# Designing a minibinder against KdsC

The target is 3-deoxy-D-manno-octulosonate 8-phosphate phosphatase KdsC, from Gammaproteobacteria.

Target sequence: MINKIRDIKLIGFDVDGVFTDGKIYISEEGKESKVFHTQDGQGIRQLIDHGIKILVISGRDSTATKKRMQELGITDFFLGCREKKPIFQKKVSEYNFTLSDCAFVGDDMSDKDILEIVGFPIAVSNARESIKKICAYTTKNSGGNGAIREITDLIINQK

Starting binder: GESEGSLSIEEIEARAKKKLNDYIEELREEGFDIEKNDLSELSESEKRRYYRMKDFYEMLKEKAQ

Predicted starting complex, target first:
């Protein structure tokens, strides 16, 4: 039985390159659009249904991201963040969790300092090699193309 | 197929095992043999990487049975 995986209490996610493929669509009017994957959304709802806390931290302040987080029922999301680690540590402390109770999913160097301290650091398949090297697992699916669903299935479902 | 967004536990275990073994080989190429040398000789960062991969793989291996 995967008791340790079911004992994960909190999982953090980057957005660009994790929920998305990392592309940002900008119109001539300056409006941003992002593409999210429906199966990832299902995976997020399964985490919520199992009482797993979700923390989303992004350096980019995006209305599209905000709307997606609200649609999925994610209440702990922080956008436009200059530094991700202090926010992550504050929320973990507020929940009285230890870092060994936490996973984080990232793709780039801005995620490195969190990935170095969490119990279950996870890289998406499209992550930089230096990020993959410090993670316990690298997904088969890429960001925006089912990587999050792969991770949520790993955490929740048994074979 | 394309509809399979999740991997079997066996596939996930195999990916975790490969990741651990790749790091062990990297250490060997740098002059450290996990089977012969004392792990205390590794930096704190190297030990963290090693144990995170090892512990995750061992957890999966235990549950794939």
């Amino acid at each position: 039985m995967i008791n340790k995986i079911r004992d994960i209490k909190l999982i953090g996610f980057d957005v660009d390159g994790v929920f998305t493929d990392g592309k940002i669509y900008i119109s001539e009017e300056g409006k941003e659009s992002k593409v999210f994957h429906t199966q990832d959304g299902q995976g997020i709802r399964q985490l919520i249904d199992h009482g797993i806390k979700i923390l989303v931290i992004s350096g980019r302040d995006s209305t599209a991201t905000k709307k997606r987080m609200q649609e999925l029922g994610i209440t702990d999301f922080f956008l436009g963040c200059r530094e991700k680690k202090p926010i992550f540590q504050k929320k973990v402390s507020e929940y009285n969790f230890t870092l060994s109770d936490c996973a984080f999913v990232g793709d780039d160097m801005s995620d490195k300092d969190i990935l170095e301290i969490v119990g279950f650091p996870i890289a998406v398949s499209n992550a930089r090699e230096s990020i993959k090297k410090i993670c316990a697992y690298t997904t088969k699916n890429s960001g925006g193309n089912g990587a999050i669903r792969e991770i949520t299935d790993l955490i929740i479902n048994q074979k | 197929g394309e509809s399979e967004g999740s991997l079997s536990i066996e596939e996930i275990e195999a990916r975790a095992k490969k990741k651990l073994n790749d790091y062990i080989e990297e250490l060997r190429e740098e002059g450290f043999d996990i089977e012969k040398n004392d792990l205390s000789e590794l930096s704190e960062s190297e030990k963290r990487r090693y144990y995170r991969m090892k512990d995750f793989y061992e957890m999966l291996k235990e549950k794939a049975q």

All structures and binding outcomes here are computational predictions, and none has been measured.

## Round 1: S6A

What happens when S6, in the binder's opening loop, loses its hydroxyl? The calculation rates the two designs about equally, and the parent stays. Serine hydrogen-bonds to target D153, which an alanine side chain cannot do. That bond may matter little, though the variant's placement is uncertain.

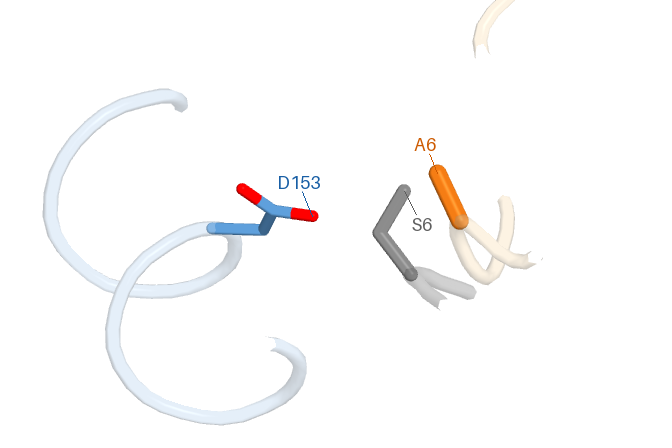
S6A beside target D153, with the old side chain gray, the new one orange and target residues blue. The close-ups each come from a single predicted structure, whose polar contacts are dashed; a bond that most other predictions lack is treated as absent in the text.

## Round 2: R15P+F56A+M59L

Can the binder take a proline in its first helix and smaller side chains in its second? The modelled interface deteriorates, so the parent remains. Binder R15 hydrogen-bonds to the target backbone at T138 and T139, F56 rests against target F120, Y137 and L154, and M59 meets target K4 and I5. Proline may disrupt the helix and alanine gives up an aromatic surface, but without a reliable pose no single change can be blamed.

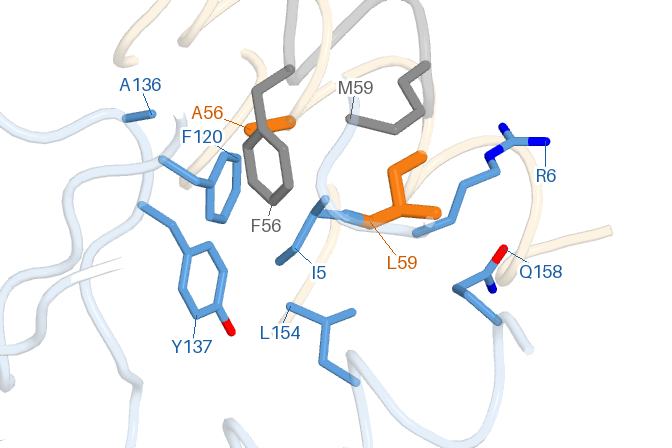
M59L and F56A near target I5, R6, F120, Y137 and L154.

## Round 3: Y23K

Does replacing tyrosine with lysine in the binder's first helix matter? It yields a far better predicted binder, which becomes the parent. Neither residue touches the target steadily. Elsewhere, binder R49 trades a backbone hydrogen bond with target K133 for a salt bridge with target E116, and binder D55 pairs with target R6. The benefit seems indirect, perhaps arising from how the helices settle.

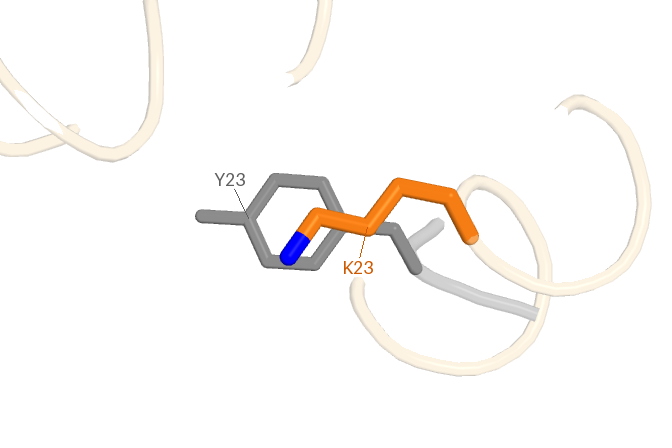
Y23K, with no target residue close enough to show.

## Round 4: I9L+F56L+M59F

Are these hydrophobic side chains interchangeable? The combination is strongly disfavored by the calculation and is dropped. In the parent, I9 grazes target N157, F56 lies against target F120, A136, Y137 and L154, and M59 meets target R6 and F120. The variant cannot be placed reliably. Shape may matter as well as hydrophobicity, though the changes cannot be separated.

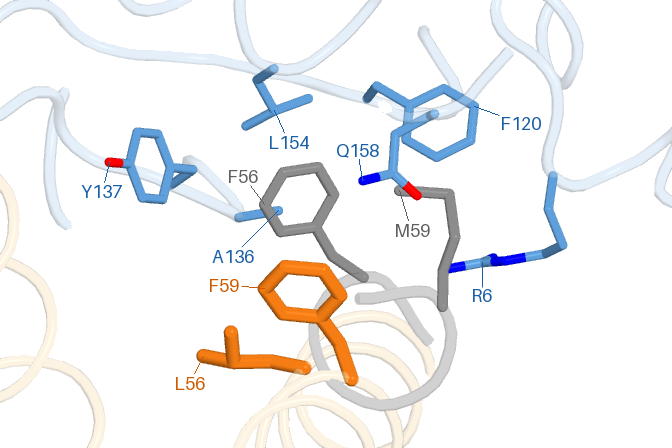
F56L and M59F laid onto the parent's pose, near target R6, F120, Y137 and L154.

## Round 5: R48W

Could tryptophan replace R48 in the binder's second helix? The result is a much poorer predicted binder, and arginine stays. It forms a salt bridge with target E116 and hydrogen-bonds to that residue's backbone. Tryptophan lacks the charge and flexible reach, which may explain why no dependable pose emerges.

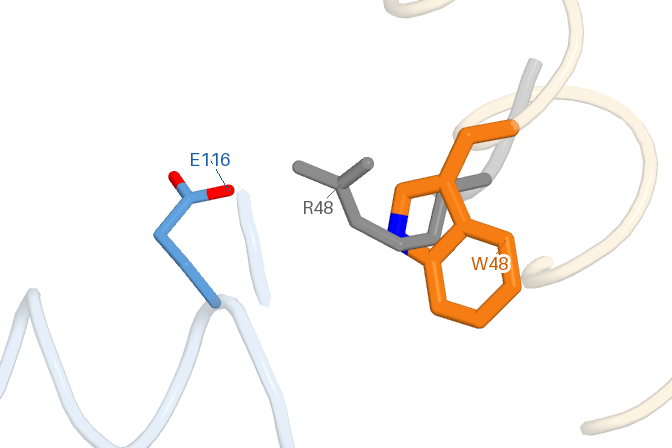
R48W laid onto the parent's pose, beside target E116.

## Round 6: R52G

What if binder R52, one turn along, loses its side chain? The modelled interface deteriorates sharply, and the parent stands. Arginine hydrogen-bonds to the target backbone at E116, I117 and V118 and leans on target P121. Glycine merely brushes target F120 and A136. The binder shifts, gaining contacts with target I2 and N157 but losing others, including the salt bridge to target R6. An unfilled space and a floppier helix could both contribute.

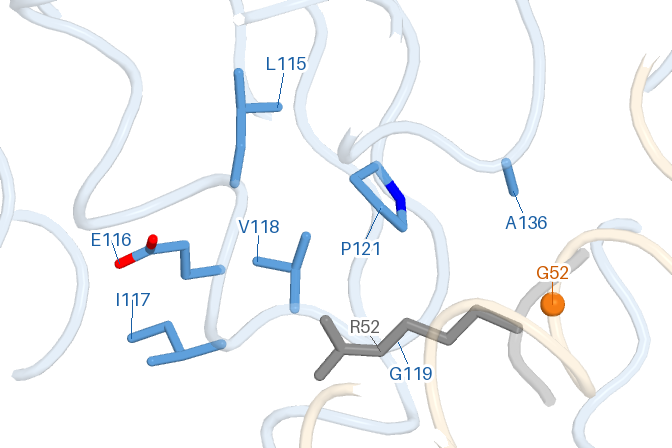
R52G beside target E116, I117, V118 and P121.

## Round 7: K19Y

How does a tyrosine fare at position 19 of the binder's first helix? The calculation heavily disfavors it, so lysine stays. Lysine hydrogen-bonds to target T138 and the K132 backbone while lying along target A136 and Y137. A rigid ring may suit this polar site poorly, but the variant's pose is too uncertain to confirm that.

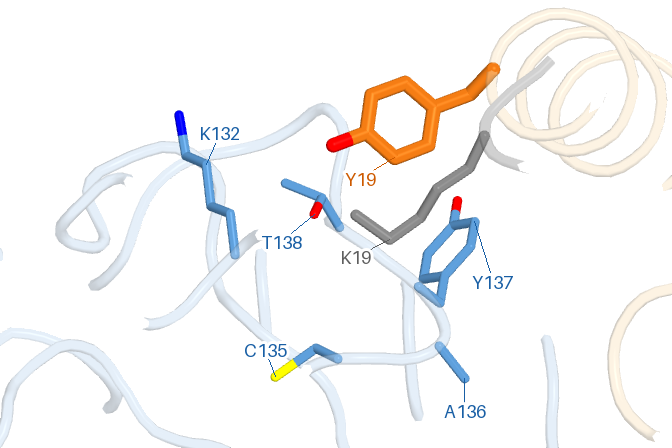
K19Y laid onto the parent's pose, near target K132, A136, Y137 and T138.

## Round 8: M53A

Can M53, in the binder's second helix, shrink to alanine? Predicted binding is far poorer, and the change is rejected. Methionine only skims target K133, C135 and A136, and the variant has no trustworthy pose. Such light contacts hardly explain the loss; methionine might also support the binder's own fold.

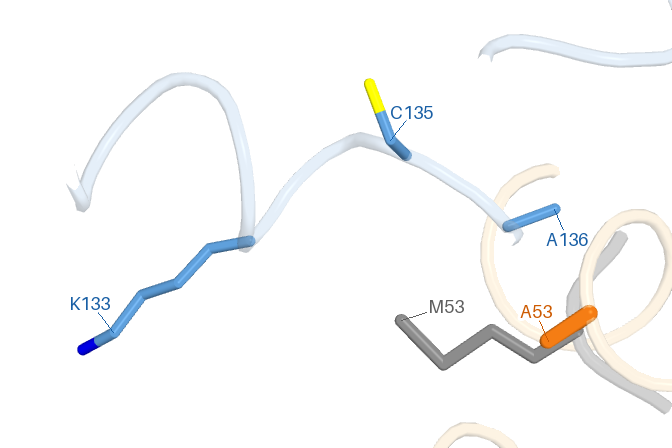
M53A near target K133, C135 and A136.

## Round 9: I12E

What does a negative charge do at I12, in the binder's first helix? The modelled interface deteriorates greatly, leaving the parent in place. Isoleucine nestles against target Y137 and L154, whereas glutamate scarcely reaches them, and hydrogen bonds from binder R15 and R52 also disappear. A carboxylate probably fits this largely hydrophobic patch poorly, especially with target E150 nearby.

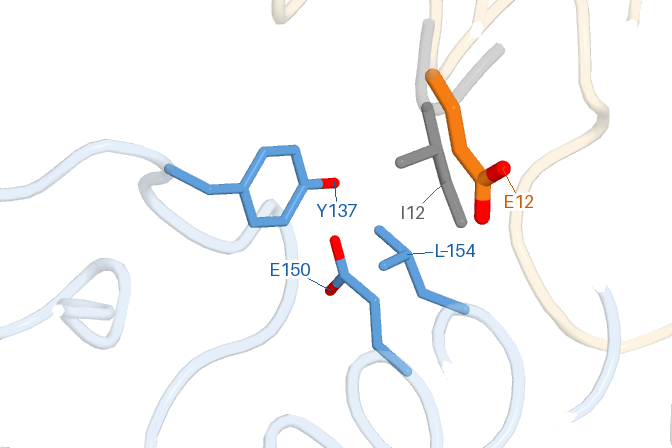
I12E among target Y137, E150 and L154.

## Round 10: R52A

Is helix-friendly alanine enough at binder position 52? This too is a far poorer predicted binder and is set aside. No convincing pose emerges, and a methyl group cannot span arginine's reach to target E116, I117, V118 and P121. Together with glycine, this points to the missing side chain more than to helix flexibility.

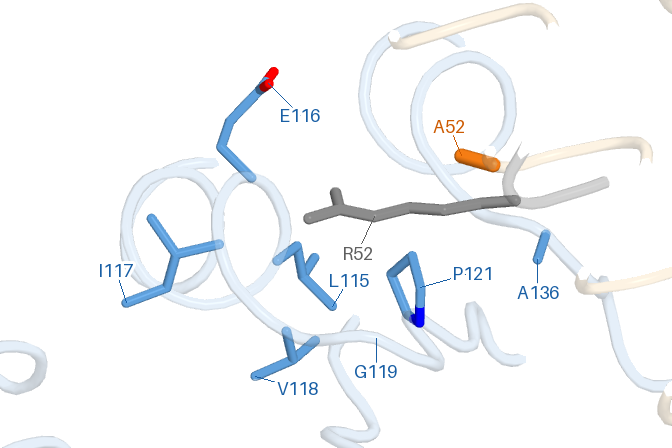
R52A laid onto the parent's pose, near target E116, I117, V118 and P121.

## Round 11: R48Y

Would tyrosine serve at binder position 48? It is strongly disfavored by the calculation, so R48 remains. Arginine's bonds to target E116 give way to glancing contact with target V118 and G119. The binder moves, gaining contact with target Q158 but losing interactions with target R6, A136 and Y137. Both aromatic replacements suggest a preference for a flexible, positive hydrogen-bond donor.

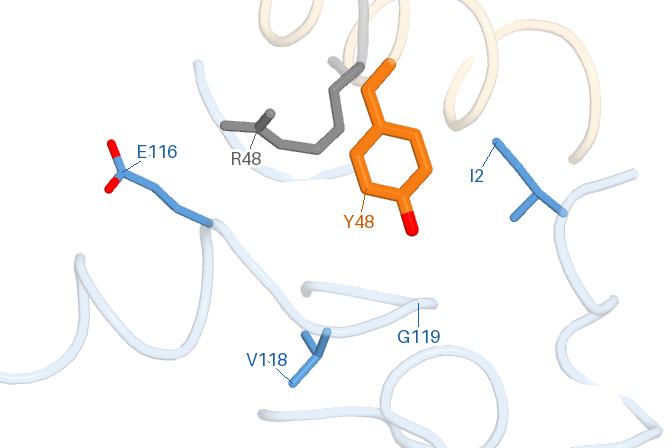
R48Y near target E116, V118 and G119.

## Round 12: R15N

What happens when binder R15 becomes a short, neutral asparagine? The modelled interface improves, making this the parent. Asparagine keeps the hydrogen bonds to target Y137 and the T138 backbone, giving up the one to T139. Binder R52 gains contacts with target I134 and A136, while the salt bridges gained in round 3 vanish. A compact amide appears sufficient, and removing positive charge beside target K140 may help.

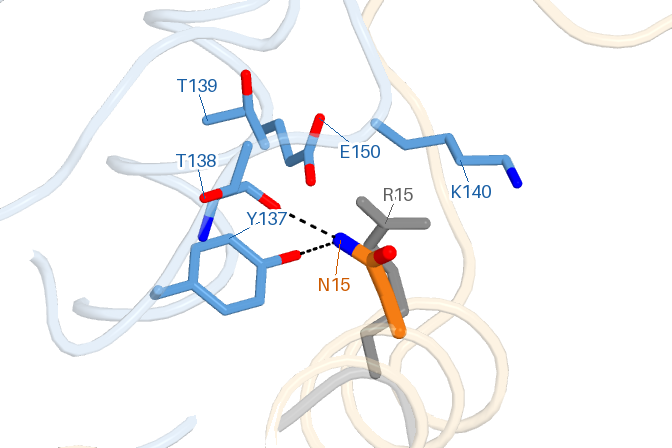
R15N beside target Y137, T138, T139 and K140.

## Round 13: I12L

Can leucine stand in for its isomer at binder position 12? The variant is a much poorer predicted binder and is discarded. Isoleucine sits against target Y137, E150 and L154, which leucine only grazes. Binder A16 loses target Y137 and binder R52 loses backbone hydrogen bonds, despite new contacts with target K133 and T138. Side-chain branching seems to matter here.

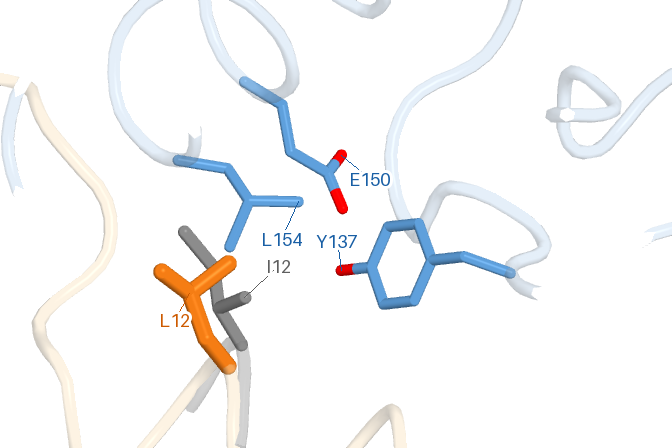
I12L among target Y137, E150 and L154.

## Round 14: L7I+K19Q+R52M

What comes of changing the binder's loop and both helices together? The calculation favors the combination, and all three changes enter the parent. Binder I7 keeps leucine's contacts with target K140 and E150. Q19 concentrates on target T138, hydrogen-bonding to its backbone. M52 gives up arginine's hydrogen bonds but retains target P121 and A136 and adds I2. Meanwhile, binder R48 gains a backbone bond to target V118, and R49 to target K132 and K133.

No change can take sole credit. Still, position 52 apparently can do without charge in this setting if a long side chain fills the space.

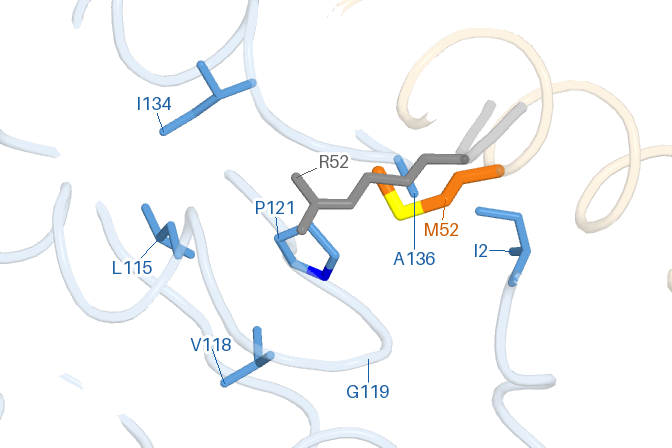
R52M near target I2, P121, I134 and A136.

## Round 15: K54M

How about methionine for K54 in the binder's second helix? The modelled interface deteriorates markedly, and lysine is kept. Neither residue makes steady target contact. Binder I9 gains target L154, but binder M59 loses target Q158, and binder K63 approaches the likewise positive target R6. Repulsion may contribute, though these contacts do not clearly explain so large a drop.

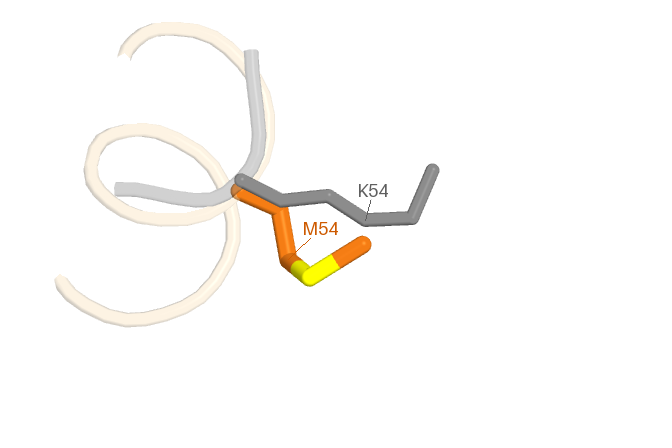
K54M, with no target residue close enough to show.

## Round 16: I12L

How does leucine fare at binder position 12 in the current parent? Again the calculation strongly disfavors it, and isoleucine stays. Leucine contacts target E150 and L154 but misses Y137. Binder N15 also stops resting against that tyrosine, and binder I9 loses target N157. Every replacement tried at position 12 loosens contact with target Y137, suggesting that this fit is important.

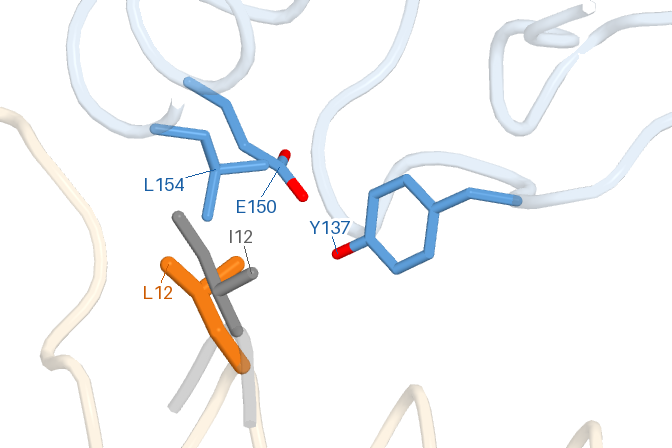
I12L beside target Y137, E150 and L154.

## Round 17: K63S

What if K63, near the end of the binder's second helix, becomes serine? Predicted binding is essentially unchanged, and the parent is retained. Lysine rests against target Q158, whereas serine hydrogen-bonds to it. This peripheral site seems to accept either arrangement.

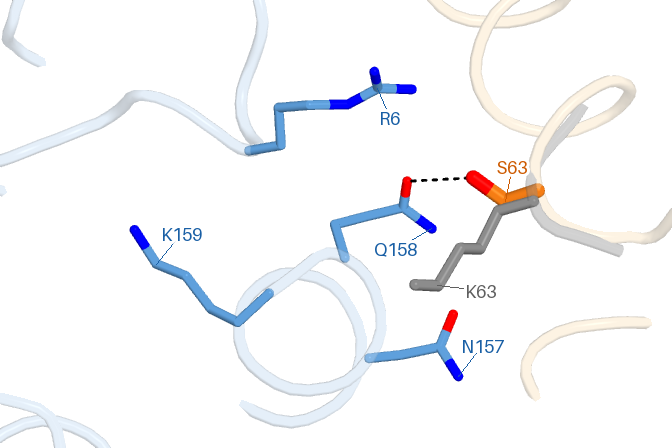
K63S near target R6, N157 and Q158.

## The resulting design

The best design comes from round 14 and carries L7I+R15N+K19Q+Y23K+R52M. It is a far better predicted binder than the start, with a confidently modelled interface.

Final binder: GESEGSISIEEIEANAKKQLNDKIEELREEGFDIEKNDLSELSESEKRRYYMMKDFYEMLKEKAQ

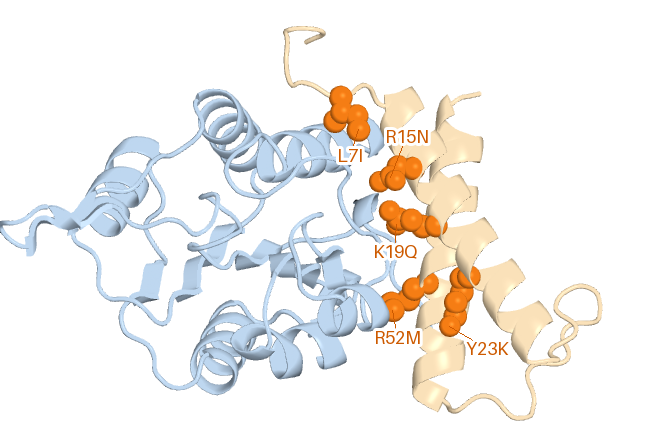
The final complex, with the target pale blue, the binder pale orange and side chains that differ from the start as orange spheres.

## What does KdsC want from a binder?

The predictions favor well-fitted hydrophobic side chains around target Y137 and L154: isoleucine at binder position 12 and phenylalanine at 56, although 56 is only tested alongside other changes. They also favor long side chains at binder positions 52 and 53, where methionines cover target P121 and A136.

Around these, the favored design hydrogen-bonds to the target's backbone. Binder N15 and Q19 offer amides to target T138, binder R48 reaches target V118, and binder R49 reaches target K132, K133 and C135. Away from direct contact, lysine is preferred to tyrosine at binder position 23 and to methionine at 54.

The calculations argue against glutamate or leucine at binder position 12, tyrosine at 19, tryptophan or tyrosine at 48, glycine or alanine at 52, and alanine at 53.